Biochemist: What surface does this minibinder cover on its target, a Lactococcus N-acetyltransferase?

The target: MMQLKLITEHKQDFLPLLALADSPEFIKNYLERGELYVFEDKAVALLTKEEDGSYEIQNFAIAVPFQGRGFGKNFMTELCRKYSGQTLLVRTDEYTAKFYEKCGFTAFKRVKNYFPEKYGERVFDKGRELIDNIYLKVELT

The starting binder: SEEEAARRLLRAAREFVRRIESAEDLEEMVRAFLRYADEVVSLLDEYGDRVRRLQQRLWRDIREVIRAVLERLARRERRRRR

Co-folded model of the target and the binder:
């Protein structure tokens, strides 16, 4: 069983991993107020409690050598166990949304043309064009 | 001005990339990251949305550099344990 560690001090030590998923100005907005979970030096997730009582996954990153073979799903399964009884929320691109659906999340909102409007140009990640922003949630028992 | 904002951001980004490409450990990366983050926030406060859009474009390229440096440092750590 993958054991996730809650980081309560020196969260900034994980900035290089967090930076794989987000830029520094956004990370600074949520780093201190968020709950940061890590698996060794291989993966991180940061969640913030929202006004409606749900938790939003602000950042989720896996170091490249450990991607594949279900590592991300295993991490997310263990993370969900930490949030029993809660609702988790995430906003992401159309391709990553498929990963979250495999983890039990359900898409409930789509913001069309989010990425090109945000960046002022066409946006690509891993050779795939990012267009819509997908909101997903899971209600955990 | 718009040109001044872009010039300052590009300079900061180039310095950040230079520092992480030469980093010998994660601690050096963290220090470089914090320095860059402070400059980006300062520029966002001064110039607003134009800096935000340019930074978002730059960050996609910078992220690939970060990925490569992390792989290099991980590879070095494995060799030291042998």
């Amino acid at each position: 069983m993958m054991q996730l560690k809650l980081i309560t001090e020196h969260k900034q030590d994980f900035l290089p991993l967090l930076a794989l998923a987000d830029s520094p100005e956004f990370i600074k907005n949520y780093l201190e107020r968020g709950e940061l979970y890590v698996f060794e030096d291989k993966a991180v997730a940061l969640l913030t409690k929202e006004e409606d009582g749900s938790y939003e996954i602000q950042n989720f990153a896996i170091a490249v050598p450990f991607q594949g073979r279900g590592f991300g799903k295993n991490f997310m399964t263990e993370l969900c166990r930490k949030y029993s009884g809660q609702t988790l929320l995430v906003r992401t691109d159309e391709y990553t949304a498929k990963f979250y659906e495999k983890c039990g999340f359900t898409a409930f909102k789509r913001v069309k043309n989010y990425f090109p409007e945000k960046y002022g140009e066409r946006v690509f990640d891993k050779g795939r064009e990012l267009i819509d922003n997908i909101y997903l949630k899971v209600e955990l028992t | 001005s718009e040109e001044e904002a872009a010039r300052r951001l590009l300079r900061a980004a180039r310095e950040f990339v230079r520092r992480i490409e030469s980093a010998e450990d994660l601690e050096e990366m963290v220090r470089a990251f914090l320095r860059y983050a402070d400059e980006v926030v300062s520029l966002l406060d001064e110039y607003g949305d134009r800096v935000r859009r340019l930074q978002q474009r730059l960050w996609r390229d910078i992220r690939e550099v970060i990925r490569a440096v992390l792989e290099r440092l991980a590879r070095r750590e494995r060799r030291r344990r042998r």

Structural biologist: Its second and third helices cover a mostly helical patch, with target Leu15, Pro16, Ala19, Leu20 and Pro24 flanked by the charged Glu25, Lys28 and Glu121. Every structure and binding outcome here is computed, not measured. The best design so far is our template; edited residues are the binder's, and their partners are the target's.

Biochemist: Take methionine 29 to tyrosine, arginine 53 to tyrosine, arginine 57 to asparagine and arginine 67 to phenylalanine. The originals respectively touch Pro16, graze Lys118 and Tyr119, pair with Glu121, and meet Leu20 and Val64. Could these edits tighten the hold?

Structural biologist: No, the predicted hold is far looser. Each keeps its partners, but Asn57 trades a salt bridge for a hydrogen bond. That may hurt, though no edit is isolated.

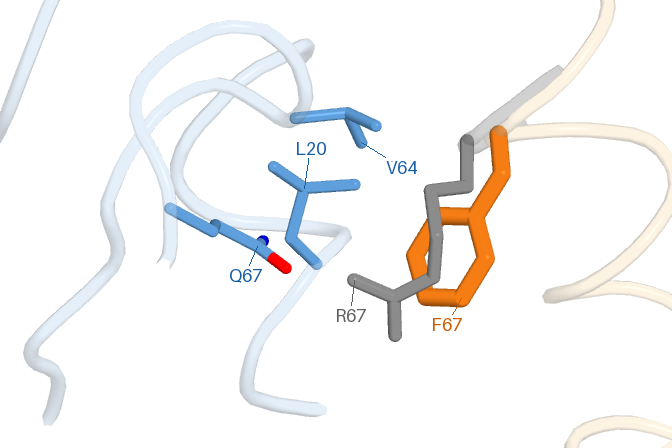
Arginine 67 to phenylalanine near Leu20 and Val64, with the old side chain gray, the new orange and target residues blue. The close-ups each come from a single predicted structure, whose polar contacts are dashed; the text follows the consensus of the predictions, so the two can differ.

Biochemist: Binder Trp59 lies against Ala19, Asp22, Ser23 and Pro24, hydrogen-bonding to Asp22's backbone. Is tryptophan 59 to tyrosine an improvement?

Structural biologist: No, a large predicted regression, with no reliable placement on the target. In these surroundings, the smaller ring may fill the site poorly.

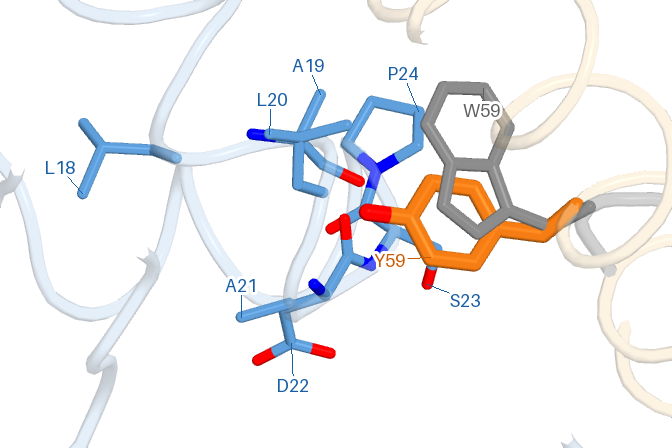
Tryptophan 59 to tyrosine, overlaid on the earlier pose near Ala19 and Pro24.

Biochemist: Binder Met29 rests on Pro16. Would you keep methionine 29 to alanine or drop it?

Structural biologist: Drop it; predicted binding suffers. Alanine hardly reaches Pro16, so useful nonpolar contact is probably lost.

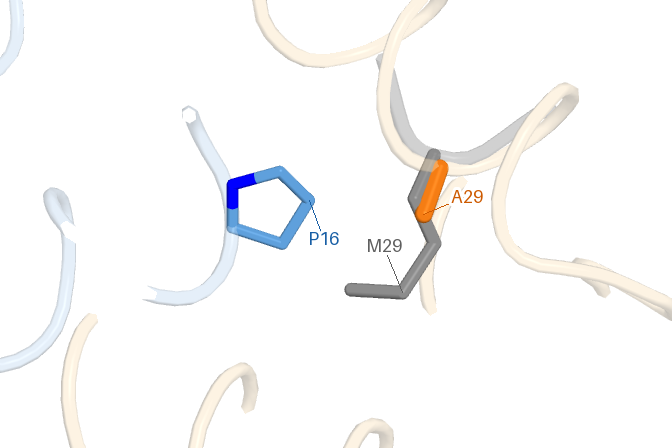
Methionine 29 to alanine beside Pro16.

Biochemist: Consider tyrosine 36 to phenylalanine, valine 40 to histidine, leucine 44 to isoleucine and leucine 70 to phenylalanine. Tyr36 touches Pro24, Val40 and Leu44 touch Glu25, and Leu70 covers Pro16 and Leu20. A tighter hold?

Structural biologist: No, a far looser one is predicted, without a dependable arrangement. Larger rings at 40 and 70 might crowd the interface, but the cause is unresolved.

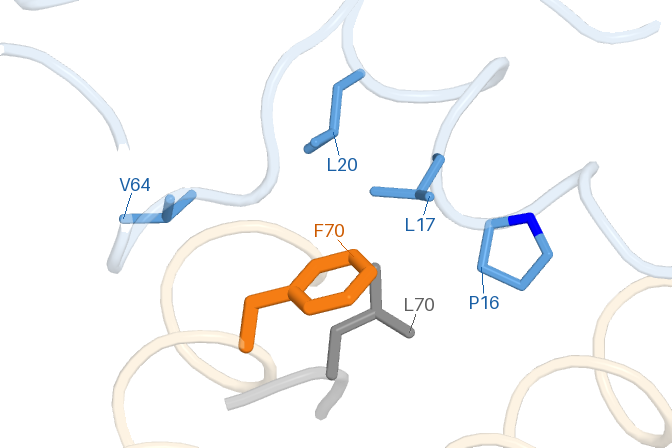
Leucine 70 to phenylalanine near Pro16 and Leu20.

Biochemist: Binder Arg52 just brushes Lys118. Does arginine 52 to lysine improve binding?

Structural biologist: Predicted binding is neither better nor worse. Lysine keeps the charge and finds no lasting partner, suggesting a peripheral position.

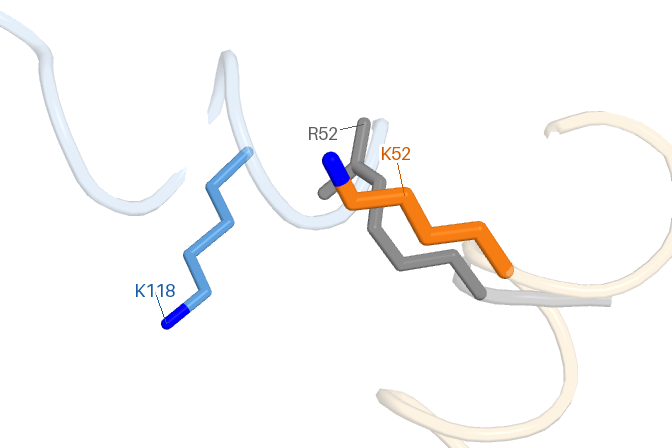
Arginine 52 to lysine near Lys118.

Biochemist: Binder Ala37 touches Lys28. Keep or drop alanine 37 to methionine?

Structural biologist: Keep it; predicted binding improves, making this the template. Methionine reaches Pro24 as well as Lys28. Its flexible nonpolar chain probably fills spare room, outweighing the loss of binder Asp38's salt bridge to Lys28.

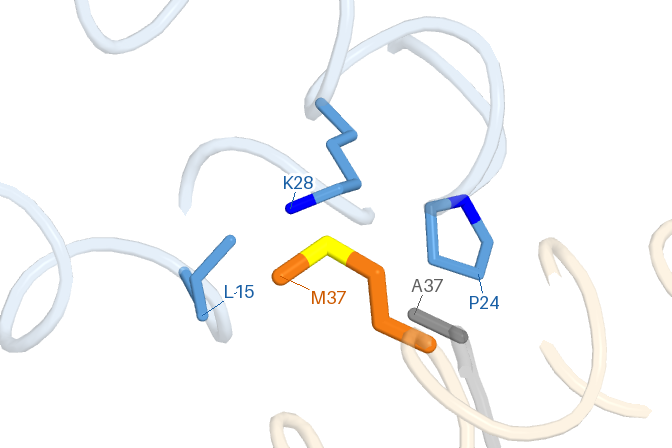
Alanine 37 to methionine near Pro24 and Lys28.

Biochemist: Now methionine 37 to tyrosine, glutamate 64 to aspartate, arginine 67 to leucine and leucine 70 to glutamine. Met37 meets Pro24 and Lys28, Glu64 has no stable partner, Arg67 meets Leu20 and Val64, and Leu70 covers Pro16 and Leu20. Could these strengthen the grip?

Structural biologist: No, the modelled grip stays similar, so the template stands. Tyr37 additionally reaches Gln12, Leu15 and Ile27, and Gln70 hydrogen-bonds to Pro16's backbone. But Leu67 recedes, and binder Leu26 and Met29 leave Pro16. Gains and losses may cancel.

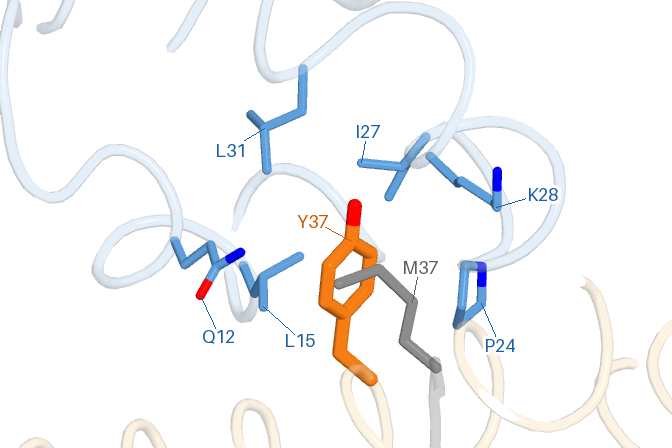
Methionine 37 to tyrosine among Leu15, Pro24, Ile27 and Lys28.

Biochemist: What about phenylalanine 33 to aspartate, leucine 34 to isoleucine, arginine 63 to histidine and arginine 67 to glutamine? Phe33 covers Leu15, Pro16 and Ala19; Leu34 meets Gln12 and Leu15. Both arginines touch Leu20, with Arg63 also pairing with Asp125 and Arg67 meeting Val64. An improvement?

Structural biologist: No, a severe predicted regression, with no trustworthy complex. Burying aspartate against nonpolar residues is a plausible cost, though the other edits could contribute.

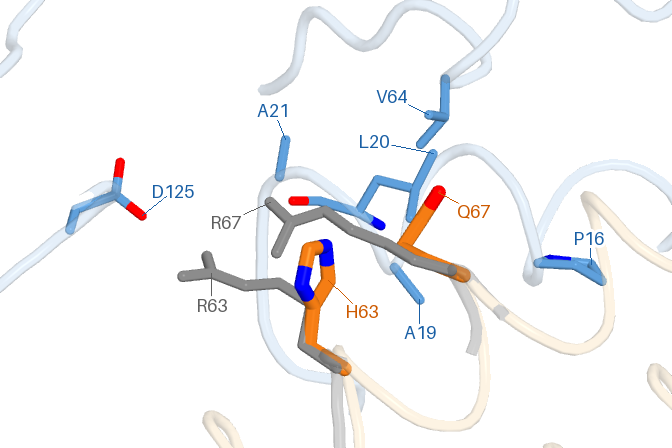
Arginine 67 to glutamine and arginine 63 to histidine, overlaid on the earlier pose near Leu20, Val64 and Asp125.

Biochemist: With Met37 present, binder Trp59 still contacts Ala19 and Asp22 through Pro24. Keep or drop tryptophan 59 to tyrosine here?

Structural biologist: Drop it; predicted binding suffers badly, and placement is again uncertain. Met37 evidently cannot compensate.

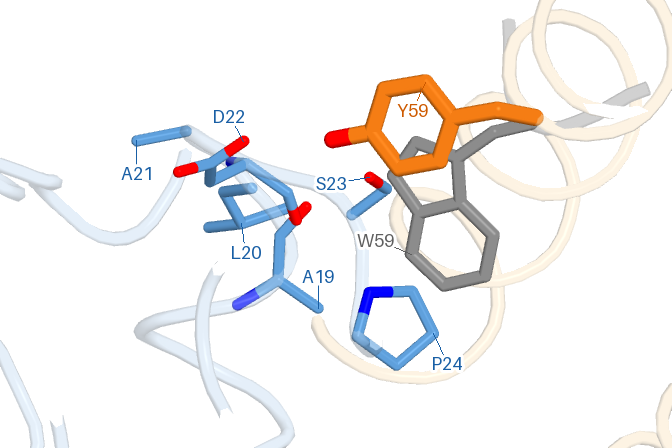
Tryptophan 59 to tyrosine, overlaid on the earlier pose beside Asp22 and Pro24.

Biochemist: Binder Glu27 has no consistent partner. Could glutamate 27 to lysine tighten the hold?

Structural biologist: No, the computed hold stays similar, and the template is unchanged. Lysine finds no partner either, probably explaining why reversing the charge matters little.

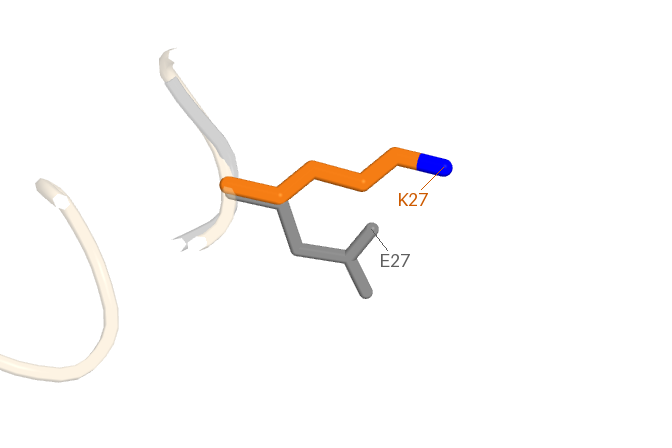
Glutamate 27 to lysine, with no target residue close enough to draw.

Biochemist: Combine glutamate 27 to lysine, valine 30 to glycine, phenylalanine 33 to valine and tryptophan 59 to tyrosine. Val30 touches Gln12, Asp13 and Pro16; Glu27 is unpartnered, Phe33 covers Leu15, Pro16 and Ala19, and Trp59 sits as before. Is that an improvement?

Structural biologist: Yes, a predicted improvement, and all these edits enter the template. Lys27 reaches Asp13, Gly30 skims the surface, and Val33 keeps Leu15 and Pro16. Tyr59 hydrogen-bonds to Ala19's backbone and meets Ser23 and Pro24, while binder Asp38 regains its salt bridge. Smaller side chains may let the helices settle differently, accommodating a tyrosine that fares badly alone. No single edit earns the credit.

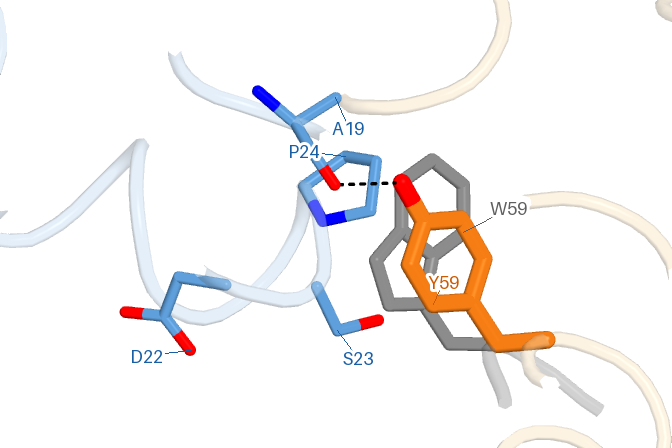
Tryptophan 59 to tyrosine beside Ala19, Ser23 and Pro24.

Biochemist: Binder Val33 now rests on Leu15 and Pro16. Would you keep valine 33 to tyrosine?

Structural biologist: Either way; predicted binding doesn't shift, so valine stays. Tyrosine meets Leu15, Ala19 and Pro24, while binder Gln55 loses its hydrogen bond to Ser23. Smallness at 33 seems unnecessary.

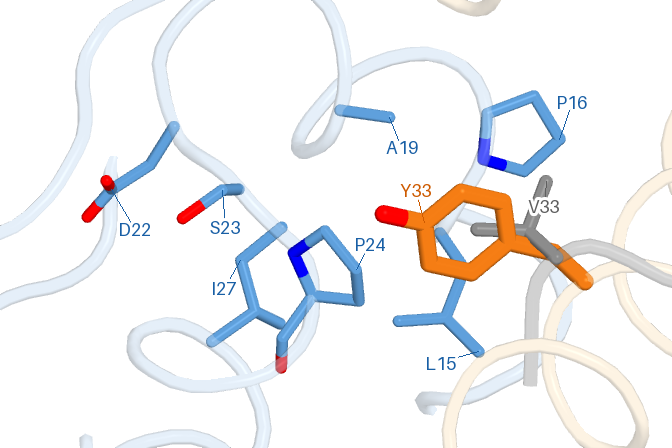
Valine 33 to tyrosine near Leu15, Ala19 and Pro24.

Biochemist: Binder Val41 touches Glu25 and Lys28. Could valine 41 to leucine grip harder?

Structural biologist: No, the expected grip is similar, and valine remains. Leucine has the same partners. Binder Tyr59 gains a hydrogen bond to Asp22's backbone, perhaps offsetting the loss of Asp38's salt bridge.

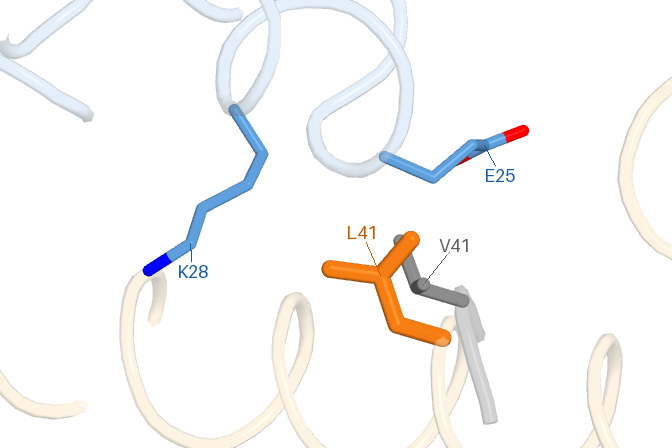
Valine 41 to leucine beside Glu25 and Lys28.

Biochemist: Take tyrosine 36 to phenylalanine, arginine 53 to lysine, tyrosine 59 to arginine and glutamate 71 to lysine. Tyr36 grazes Pro24, Arg53 lacks a steady partner, Tyr59 engages Ala19, Ser23 and Pro24, and Glu71 brushes Val64. Any improvement?

Structural biologist: No, a large predicted regression, with no convincing fit. Losing the ring at 59, the most engaged of these positions, is my suspicion, but it isn't isolated.

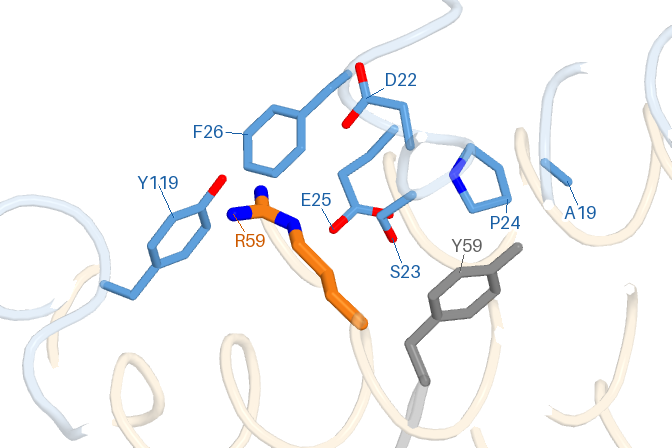
Tyrosine 59 to arginine, overlaid on the earlier pose near Ala19, Ser23 and Pro24.

Biochemist: Consider glycine 30 to tryptophan, valine 41 to isoleucine, arginine 52 to glutamine and leucine 70 to lysine. Gly30 skims Gln12, Leu15 and Pro16, Val41 meets Glu25 and Lys28, Arg52 brushes Lys118, and Leu70 covers Pro16 and Leu20. Keep or drop this mutant?

Structural biologist: Drop it; predicted binding suffers greatly, and no clear placement emerges. Tryptophan may not fit at 30, or lysine may put charge on a nonpolar patch.

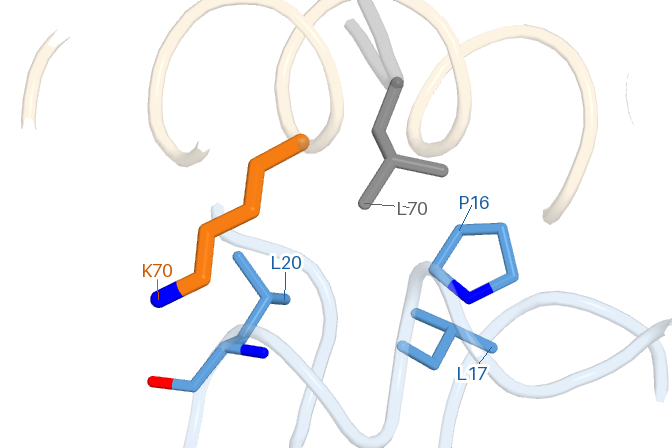
Leucine 70 to lysine, overlaid on the earlier pose near Pro16 and Leu20.

Biochemist: Binder Met37 lies against Pro24 and Lys28. Could methionine 37 to leucine tighten the hold?

Structural biologist: No, the predicted hold is far looser. Leucine touches the same residues, so contacts don't explain it. Its branched shape may fit awkwardly.

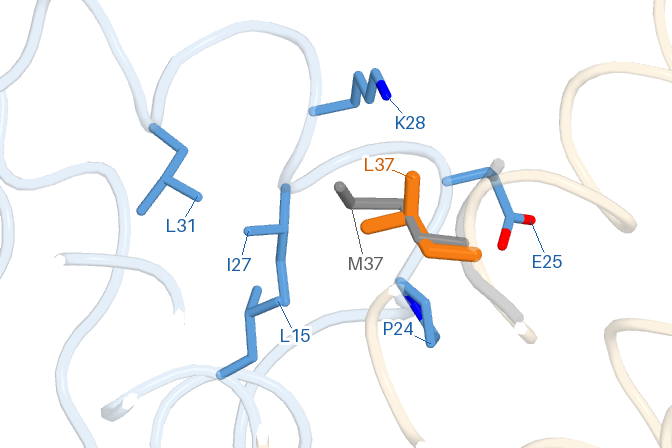
Methionine 37 to leucine near Pro24 and Lys28.

Biochemist: Binder Leu26 meets Phe14, Pro16 and Asp41. Is leucine 26 to isoleucine an improvement?

Structural biologist: Predicted binding is neither better nor worse, so leucine stays. Isoleucine retains only Pro16, suggesting the other contacts add little.

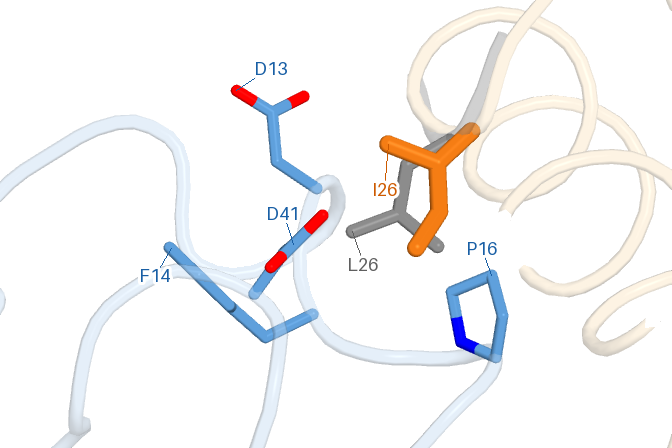
Leucine 26 to isoleucine near Phe14, Pro16 and Asp41.

Biochemist: Binder Gly30 sits lightly against Gln12, Leu15 and Pro16. Keep or drop glycine 30 to phenylalanine?

Structural biologist: Drop it; predicted binding suffers badly, with no credible complex. Valine fits in earlier templates, but an aromatic ring probably needs too much room.

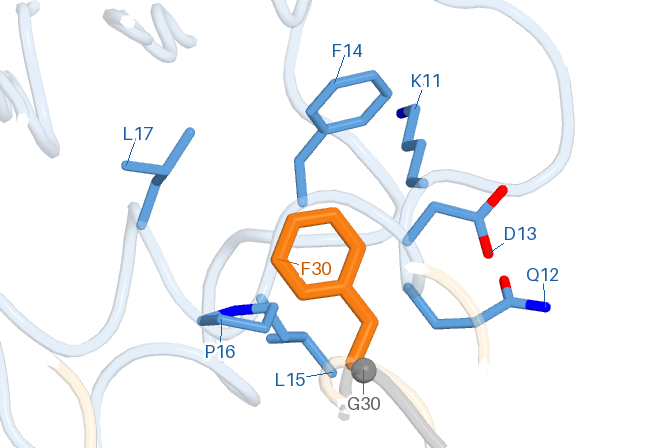
Glycine 30 to phenylalanine, overlaid on the earlier pose near Gln12, Leu15 and Pro16.

Biochemist: Which design comes out best?

Structural biologist: The template carrying Lys27, Gly30, Val33, Met37 and Tyr59. It has a confidently modelled interface and is predicted to bind far better than the start.

Its sequence: SEEEAARRLLRAAREFVRRIESAEDLKEMGRAVLRYMDEVVSLLDEYGDRVRRLQQRLYRDIREVIRAVLERLARRERRRRR

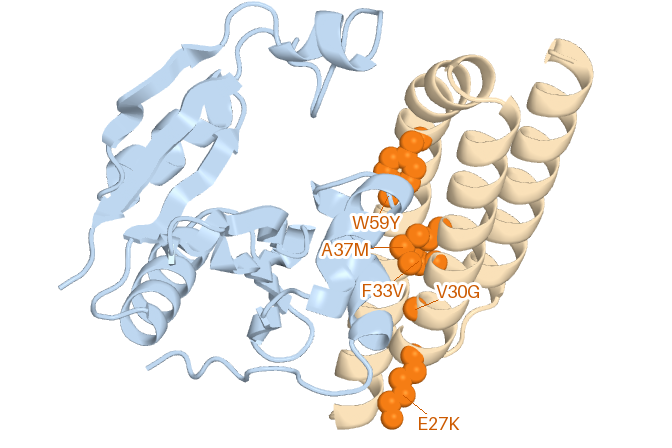
The final complex, with the target pale blue, the binder pale orange and changed side chains as orange spheres.

Biochemist: So what does this target want?

Structural biologist: The predictions favor nonpolar coverage of target Leu15, Pro16 and Leu20, supplied by binder Leu26, Met29, Val33, Leu34 and Leu70, with methionine at 37 spanning Pro24 and Lys28. Position 33 accepts valine or an aromatic ring. Position 59 suits a ring that hydrogen-bonds to the target's backbone: tryptophan originally, or tyrosine alongside the edits at 27, 30 and 33. Around the edge, binder Asp38, Gln55 and Arg57 complement Lys28, Glu25 and Glu121, although the Asp38 pairing seems dispensable. The predictions disfavor bulk at 30, alanine at 29, leucine at 37 and, less certainly, charge at 33, 59 or 70.